# Designing an antibody Fv against a PDZ domain of human Multiple PDZ domain protein

Target sequence: TINIAKGNSSLGMTVSANKDGLGMIVRSIIHGGAISRDGRIAIGDCILSINEESTISVTNAQARAMLRRHSLIGPDIKITYV

Starting Fv, with VH and VL each numbered sequentially: VH: QVQLVQSGAEVKKPGSSVKVSCKASGGSFSSHFTSWVRQAPGQGLEWMGRIIPIYDYTNYAQKFQGRVTITADKSTSTAYMELSSLRSEDTAVYYCAREDIDEETGLLYHGMDVWGQGTAVTVSS VL: DIQMTQSPSSLSASVGDRVTITCRASQSVYKSLSWYQQKPGKAPKLLIYAADRLQSGVPSRFSGSGSGTDFTLTITSLQPEDFATYYCQQTFNFPLTFGQGTKVEIK

The predicted pose of the binder on its target:
Amino acid sequence: TINIAKGNSSLGMTVSANKDGLGMIVRSIIHGGAISRDGRIAIGDCILSINEESTISVTNAQARAMLRRHSLIGPDIKITYV
Amino acid sequence: QVQLVQSGAEVKKPGSSVKVSCKASGGSFSSHFTSWVRQAPGQGLEWMGRIIPIYDYTNYAQKFQGRVTITADKSTSTAYMELSSLRSEDTAVYYCAREDIDEETGLLYHGMDVWGQGTAVTVSS
Amino acid sequence: DIQMTQSPSSLSASVGDRVTITCRASQSVYKSLSWYQQKPGKAPKLLIYAADRLQSGVPSRFSGSGSGTDFTLTITSLQPEDFATYYCQQTFNFPLTFGQGTKVEIK
């Protein structure tokens, strides 16, 4: 689990739903976004929760909506990944 | 095209409150930030806060925390800014503005691309 | 709060001149910087976003550059309608602060 102080930045990553329903896989990281500037999360990592909201059984559409919401809300974001 | 129309000018006494409305038309309201910016006579622009109605989420500048309340009514596409405990230094033109959001560059914020006409608030002692 | 300091506070220039306005942030805002134009009695108008991206409908004589703490707005051939006050705004962290403004007067 890490905490990222993103301020008013976007996260700058894309994900896809894991086919077994266990999390979301990081597919790309955009240079200049909060994830890239933090540097700890890498392509291929599995996101298990965002701000304690579980990623279990999300669809790709739900994953995109979750990322957008958490990019817009709050200056801090807490991410659990493996 | 998106348009923002604000309520009319107000004259207030110190210690009172003012509530300014900002009605959006011609575009989506609930999924965009509506920001409030003020400008005292002869002075620059000062960001006060914003709301994104779909998430009922607000951000306030610390300077105004406790005195400003920003709300929205999705059914009428109208944002409101209420400033309490008014002082003479709150005399200003108050603007609402819509923020465009663009994630293409890794930035969350595109800029305030649509502005209301402004609401003059005069606080006289 | 991130302070935004513009230079100069005012300037006078002739039609056709190249005008440069700078904006300095008290800490890095990366490319999260916008420029606005405001004419007397009117609401501000967005010119530049993301430091160097031109807003739709804005003449190409306007351009922005910079990243981090130092930013520049350039008008390559000043026109009479460019008489206005110009503001930068950082959009990296709250509160989303503006610079104090630069008044451009045409001789």
């Amino acid at each position: 689990t890490i905490n990222i102080a993103k301020g008013n930045s976007s996260l700058g990553m894309t994900v896809s739903a894991n086919k077994d329903g266990l999390g979301m896989i990081v597919r790309s990281i955009i240079h200049g976004g909060a994830i890239s500037r933090d540097g700890r999360i890498a392509i291929g990592d599995c996101i298990l929760s965002i701000n304690e909201e579980s990623t279990i059984s999300v669809t790709n559409a739900q994953a995109r909506a979750m990322l957008r919401r958490h990019s817009l809300i709050g200056p801090d974001i807490k991410i659990t990944y493996v | 095209q998106v348009q923002l129309v604000q309520s009319g000018a107000e004259v207030k006494k110190p210690g009172s409150s003012v509530k300014v409305s900002c009605k959006a038309s011609g575009g989506s309201f609930s999924s965009h930030f509506t920001s409030w910016v003020r400008q005292a006579p002869g002075q620059g622009l000062e960001w006060m806060g914003r709301i994104i109605p779909i998430y009922d989420y607000t951000n306030y500048a610390q300077k105004f925390q406790g005195r400003v309340t920003i709300t929205a009514d999705k059914s009428t596409s109208t944002a409101y800014m209420e400033l309490s405990s008014l002082r003479s230094e709150d005399t200003a033109v108050y603007y609402c503005a819509r923020e465009d959001i663009d994630e293409e560059t890794g930035l969350l914020y595109h800029g305030m691309d649509v502005w209301g006409q402004g609401t003059a608030v005069t606080v006289s002692s | 709060d991130i302070q935004m300091t513009q230079s100069p506070s005012s300037l006078s220039a002739s039609v056709g001149d190249r005008v440069t306005i700078t904006c300095r942030a008290s800490q890095s805002v990366y490319k999260s910087l916008s420029w606005y134009q405001q004419k007397p009695g009117k609401a501000p108008k967005l010119l530049i976003y993301a430091a160097d991206r031109l807003q739709s409908g804005v003449p190409s004589r306007f351009s922005g550059s910079g990243s981090g703490t130092d930013f520049t707005l350039t008008i390559t051939s000043l026109q009479p309608e460019d008489f206005a006050t110009y503001y930068c705004q950082q959009t990296f962290n709250f509160p989303l602060t503006f610079g104090q403004g630069t008044k451009v007067e045409i001789k």

Every structure and effect described here is predicted, and none rests on a binding measurement.

## CDR-H2 and the target's N8 loop

The first variant combines VH Y55Q with VH T105F. VH Y55 lies against target R69 and I73, while VH T105 only grazes target I30. With these substitutions, binding should persist about unchanged, and the starting design remains the running best.

The glutamine keeps I73 but loses R69, and the phenylalanine merely brushes target T14 and I30. Nearby, VH L107 gains target I30, VL Y30 gains G32 and VL F92 gains S9, while VH G106 loses its backbone hydrogen bond to S10. Gains and losses may simply cancel.

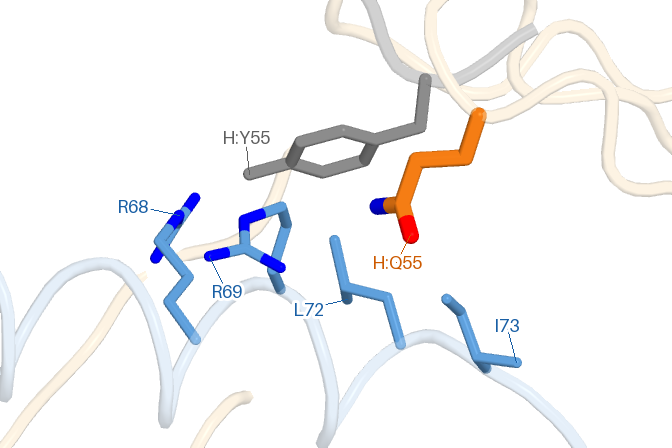
VH Y55Q beside target R68, R69, L72 and I73, with the old side chain gray, the new one orange and the target's residues blue. Only one of the repeated predictions is pictured each time, with dashes for its possible hydrogen bonds; the text counts only contacts that most of the models share.

Next come VH R50N, VL Y30W and VL F92L. VH R50 hydrogen-bonds to target N8, both VL aromatics rest on target R37, and VL F92 also bonds to N8 backbone to backbone. Relative to the running best, the trio seems to strongly disfavor complex formation. No reliable placement emerges. Asparagine may be too short to reach N8, but the changes around R37 could matter as much.

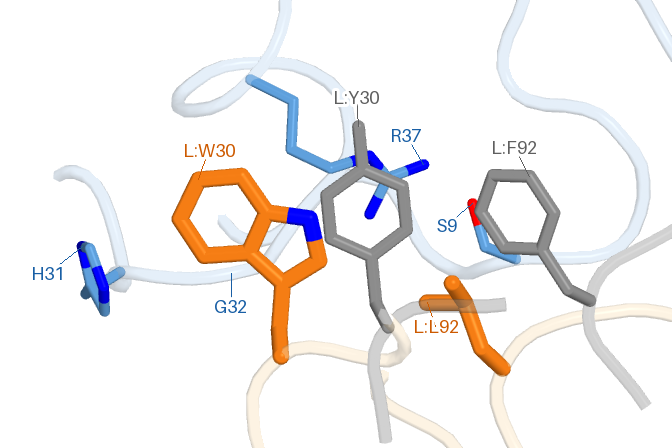
VL F92L and Y30W with target S9, H31, G32 and R37.

VH I52D, VH G106Q and VL Y30Q replace a light touch on target L72, the backbone bond to target S10 and the ring against target R37, respectively. The prediction is severely impaired binding, with the geometry left uncertain. A carboxylate is a poor neighbor for leucine, and glutamine offers neither glycine's backbone freedom nor tyrosine's flat face, so any of these could contribute.

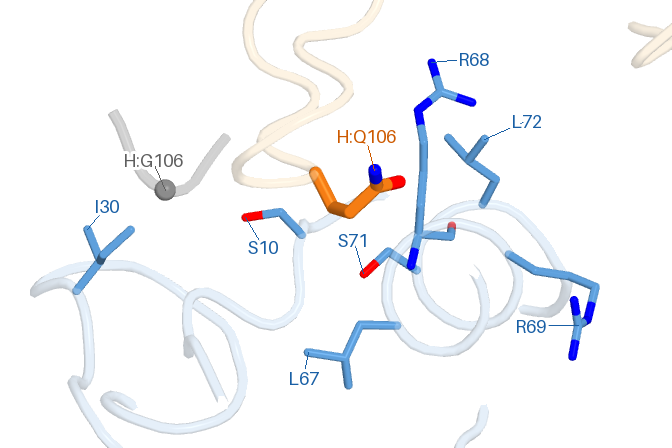
VH G106Q, laid onto the earlier design's pose, with target S10, I30, L67, R68, R69, S71 and L72.

VH R50T removes the arginine bonded to target N8, and VH L107M alters a leucine that skims target S10. With both applied, binding should weaken sharply. Again the Fv finds no dependable position. Leucine to methionine is conservative, so suspicion falls on shortening VH R50, though that change is not isolated.

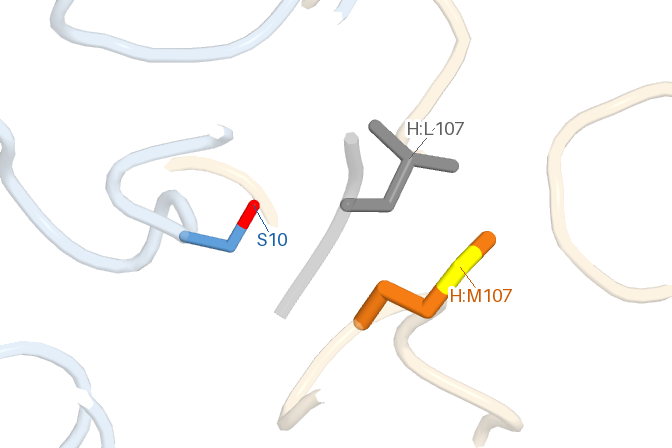
VH L107M near target S10, with the variant laid onto the earlier design's pose.

## CDR-H3 and the edge near target I30

VH T105G and VL N93D both sit at the margins, the threonine grazing target I30 and the asparagine grazing target G7 and N8. The pair seems to favor complex formation, and both substitutions are carried into a new running best.

The new residues remain just as peripheral. The surrounding contacts with target I30, G32, S9 and S10 change as they did in the first variant, which brought no benefit, so they do not explain the gain. Glycine may ease the CDR-H3 turn, or aspartate may suit a target patch bearing K6 and R37.

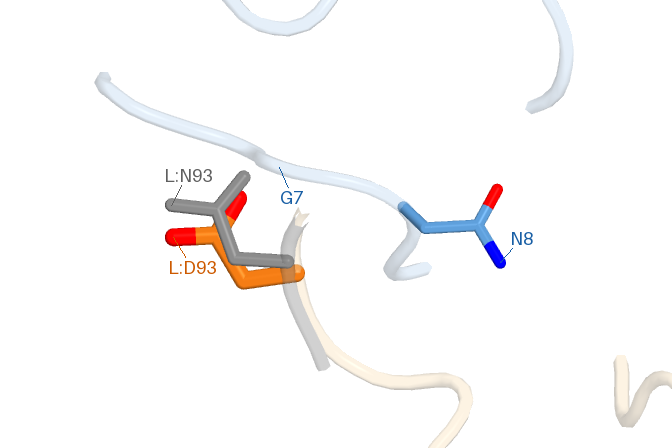
VL N93D next to target G7 and N8.

VH G105W replaces that new glycine beside target I30, and VH H110E replaces a histidine in slight contact with target N8 and L72. The prediction is greatly impaired binding.

The tryptophan still only grazes I30, the glutamate makes no lasting contact, and the Fv shifts. VH S31 and E103 now engage target R68, the latter through a salt bridge, but VH L108 loses a backbone bond to target S10, VL Y30 leaves G32 and VL F94 leaves G7. Phenylalanine was tolerated at VH 105, so bulk alone is a doubtful explanation; an acid near L72 may be unwelcome.

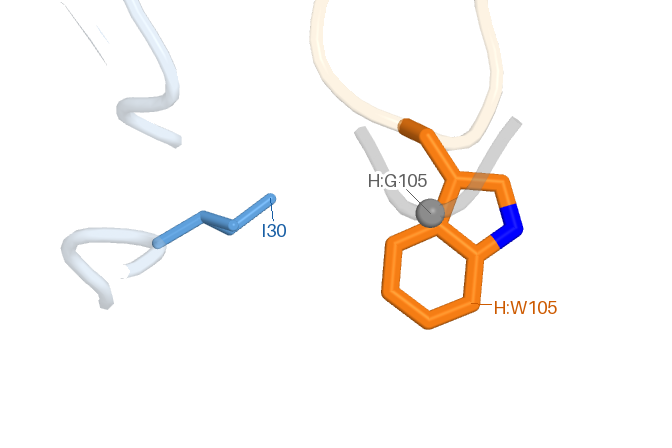
VH G105W beside target I30.

## The target's G74 loop and CDR-L3

The next variant carries VH Y57N, VH I101V and VL L96W. VH Y57 covers target I73 and G74 and hydrogen-bonds to the G74 backbone, VH I101 leans on target L72, and VL L96 lies against target N8. Together, these substitutions should weaken binding drastically. No trustworthy complex is available to show why, though tryptophan could crowd N8 and valine offers L72 less hydrophobic surface.

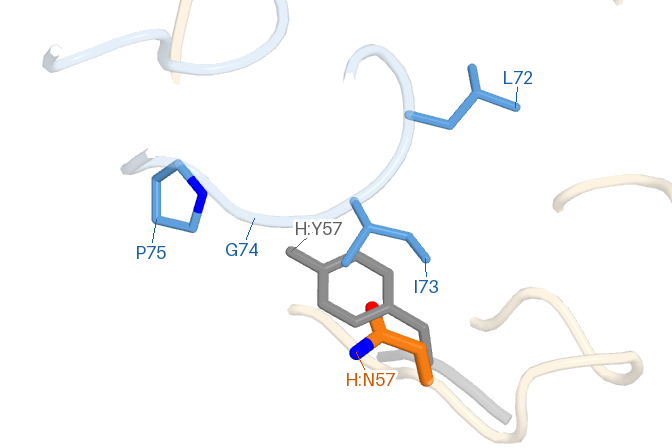
VH Y57N, laid onto the earlier design's pose, with target L72, I73, G74 and P75.

VL Y30M, T91N and F94R all change the light chain. VL Y30 touches target G32 and R37, the VL T91 backbone bonds to target N8, and VL F94 spreads across target G7, N8 and P75. Relative to the running best, the set seems to strongly disfavor complex formation.

The backbone bond survives, but methionine loses R37, arginine hardly reaches N8, and VL L96 lets go of N8. The salt bridge from VH E103 to target R68 reappears without rescuing the design. The lost aromatic surfaces are a plausible cause.

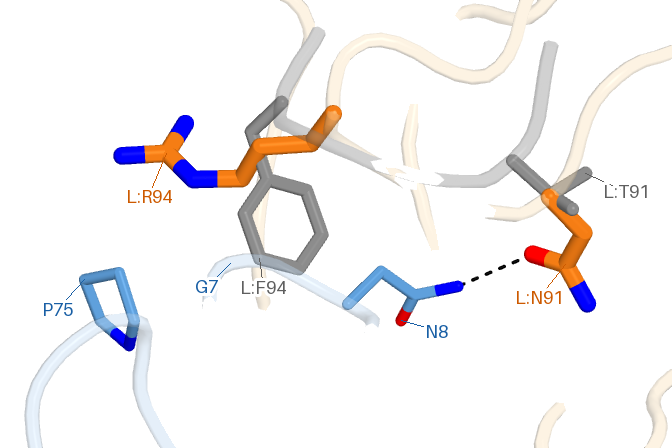
VL F94R and T91N with target G7, N8 and P75.

VH Y57N now returns with VH D100N and D102L. The tyrosine holds target I73 and G74, whereas neither aspartate touches the target steadily. The prediction is improved binding, and all three substitutions join the running best.

VH N57 keeps I73, and neighboring VH N59 takes over the hydrogen bond to the G74 backbone. Asparagine here is thus unlikely to explain the earlier loss on its own. VH N100 and L102 make no steady contact, so any benefit from them is probably indirect, perhaps through the shape or charge of CDR-H3.

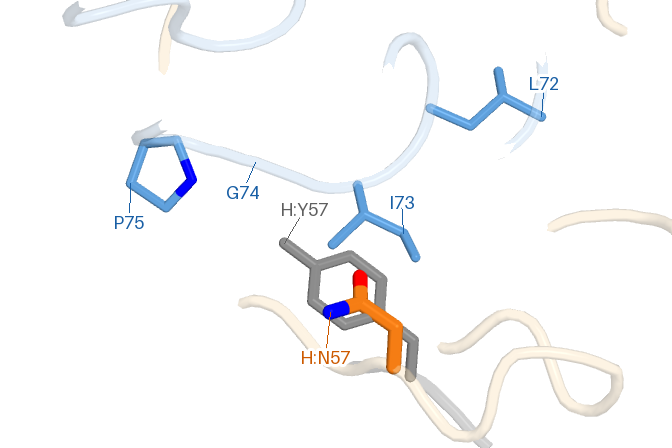
VH Y57N with target L72, I73, G74 and P75.

VH R50Q, VH I101T and VL F94G alter the hydrogen bond to target N8, the contact with target L72 and the ring over target G7, N8 and P75. With these applied, binding should weaken greatly.

Glutamine still bonds to N8, and the glycine backbone bonds to N8 and S9, although VL T91 loses its own bond. Threonine only skims target R68 and L72, VH L108 slides from L72 to S71, and the G74 bond passes to VH N57. New hydrogen bonds apparently cannot replace the lost hydrophobic packing.

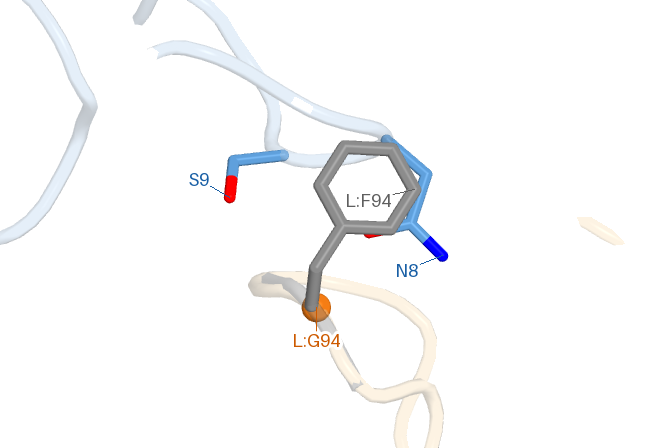
VL F94G at target N8 and S9, with the old binder laid onto the new pose.

VL T91Y and F92L change adjacent residues whose backbones bond to target N8; the phenylalanine also lies against target S9 and R37. The pair seems to disfavor complex formation.

Both backbone bonds persist, and leucine adds one to S9, but the packing against S9 and R37 disappears. VH H110 and VL L96 also leave N8, and VH N59 releases target G74. Side-chain fit probably matters here even when the backbone pairing holds.

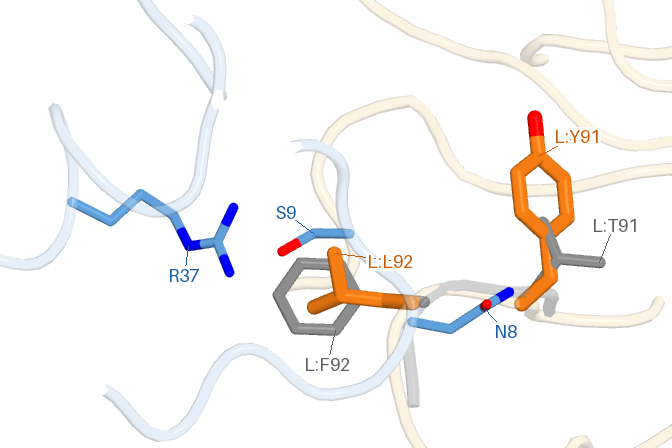
VL F92L and T91Y with target N8, S9 and R37.

VH N57Y restores tyrosine where asparagine touches target I73, and VH H110Y replaces the histidine against target N8. The prediction is essentially unaltered binding, so neither is kept.

VH Y57 reclaims the G74 bond from VH N59, and VH Y110 reaches both N8 and L72. The two arrangements at G74 look interchangeable, which hints that the earlier gain owed more to replacing the aspartates, although VH H110Y clouds the comparison.

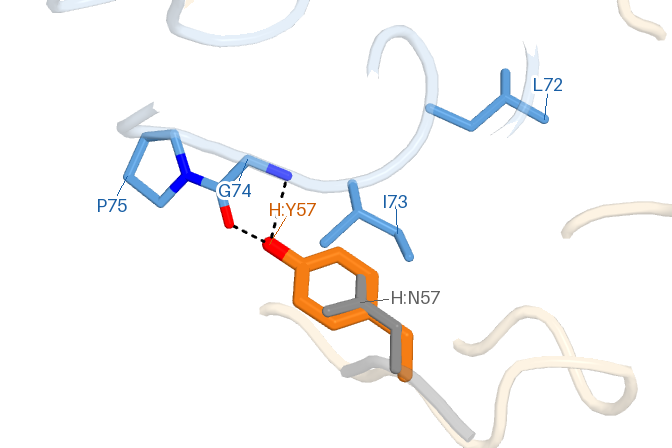
VH N57Y with target L72, I73, G74 and P75.

## Side chains around target N8 and L72

VH G105E, at the edge by target I30, is combined with VL F92L and F94N, which remove the rings against target S9 and R37 and against G7, N8 and P75. With these applied, binding should weaken sharply.

Glutamate stays peripheral, leucine keeps only the backbone bond to N8, and asparagine scarcely meets N8. Further away, VH F33 leaves target L72, VH N57 leaves I73 and VH N59 leaves G74. The CDR-L3 rings may therefore help seat the heavy chain too.

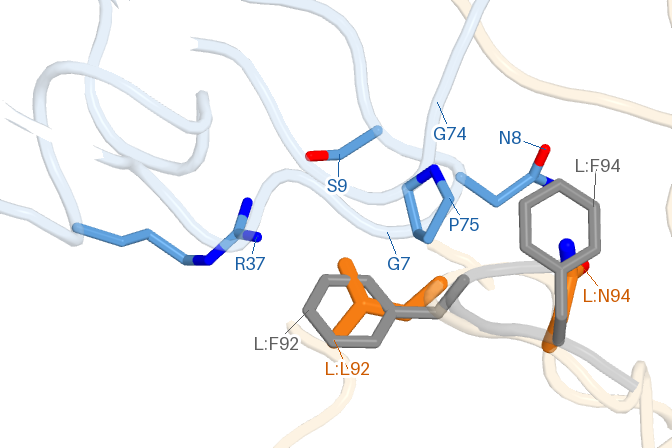
VL F92L and F94N with target G7, N8, S9, R37, G74 and P75.

VH N57A, I101V and H110A shorten the side chains touching target I73, L72 and N8, respectively. Relative to the running best, this seems to strongly disfavor complex formation. VH A57 just brushes I73 and VH A110 has no steady partner, while valine still meets L72. The alanines probably leave gaps, though valine is not cleared, since it also appeared in an earlier large loss.

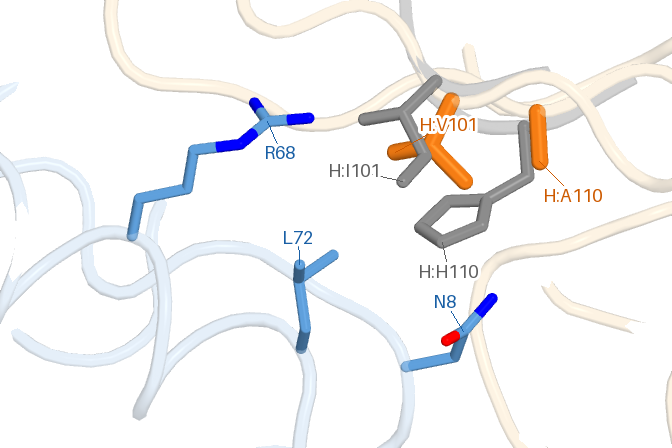
VH I101V and H110A with target N8, R68 and L72.

VH E99K reverses a charge at the fringe of target N8, and VL F92Y adds a hydroxyl to the ring against target S9 and R37. The prediction is severely impaired binding, without a credible docked structure. The charge reversal is the more drastic change and might upset the polar surroundings of N8, but the hydroxyl cannot be ruled out.

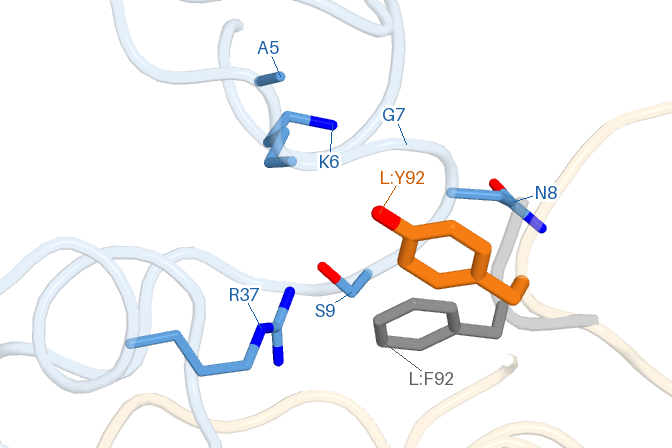
VL F92Y with target A5, K6, G7, N8, S9 and R37.

## The assembled interface

The best design overall carries VH Y57N, D100N, D102L and T105G with VL N93D. It is predicted to bind far better than the starting Fv, and its interface is modelled with confidence.

Final sequences: VH: QVQLVQSGAEVKKPGSSVKVSCKASGGSFSSHFTSWVRQAPGQGLEWMGRIIPIYDNTNYAQKFQGRVTITADKSTSTAYMELSSLRSEDTAVYYCARENILEEGGLLYHGMDVWGQGTAVTVSS VL: DIQMTQSPSSLSASVGDRVTITCRASQSVYKSLSWYQQKPGKAPKLLIYAADRLQSGVPSRFSGSGSGTDFTLTITSLQPEDFATYYCQQTFDFPLTFGQGTKVEIK

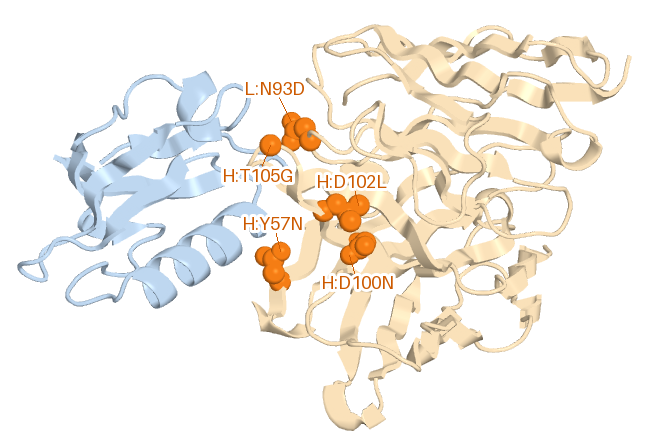
The whole final complex, with the target pale blue, the binder pale orange and the side chains that differ from the start as orange spheres.

## What this target wants

The predictions favor a close enclosure of target N8, with hydrogen bonds from VH R50 and the backbones of VL T91 and F92, and packing from VH H110 and VL L96. VH 110 appears to accept either histidine or tyrosine. Around this center they favor aromatic rings: VL F94 over target G7 and P75, and VL F92 and Y30 against R37.

On the helix, target L72 is best served by hydrophobic side chains, here VH F33, I101 and L108. VH 55 and 57 can meet target I73 with either tyrosine or an amide, and the G74 backbone accepts a partner from VH 57 or 59. The favored CDR-H3 has glycine at 105 and neutral residues at 100 and 102, alongside aspartate at VL 93.

The predictions argue against shortening VH R50 or I101, stripping the VL rings, crowding N8, reversing the charge of VH E99, or trading packing for extra polar bonds. Because every variant changes several residues at once, these preferences remain inferences about individual positions.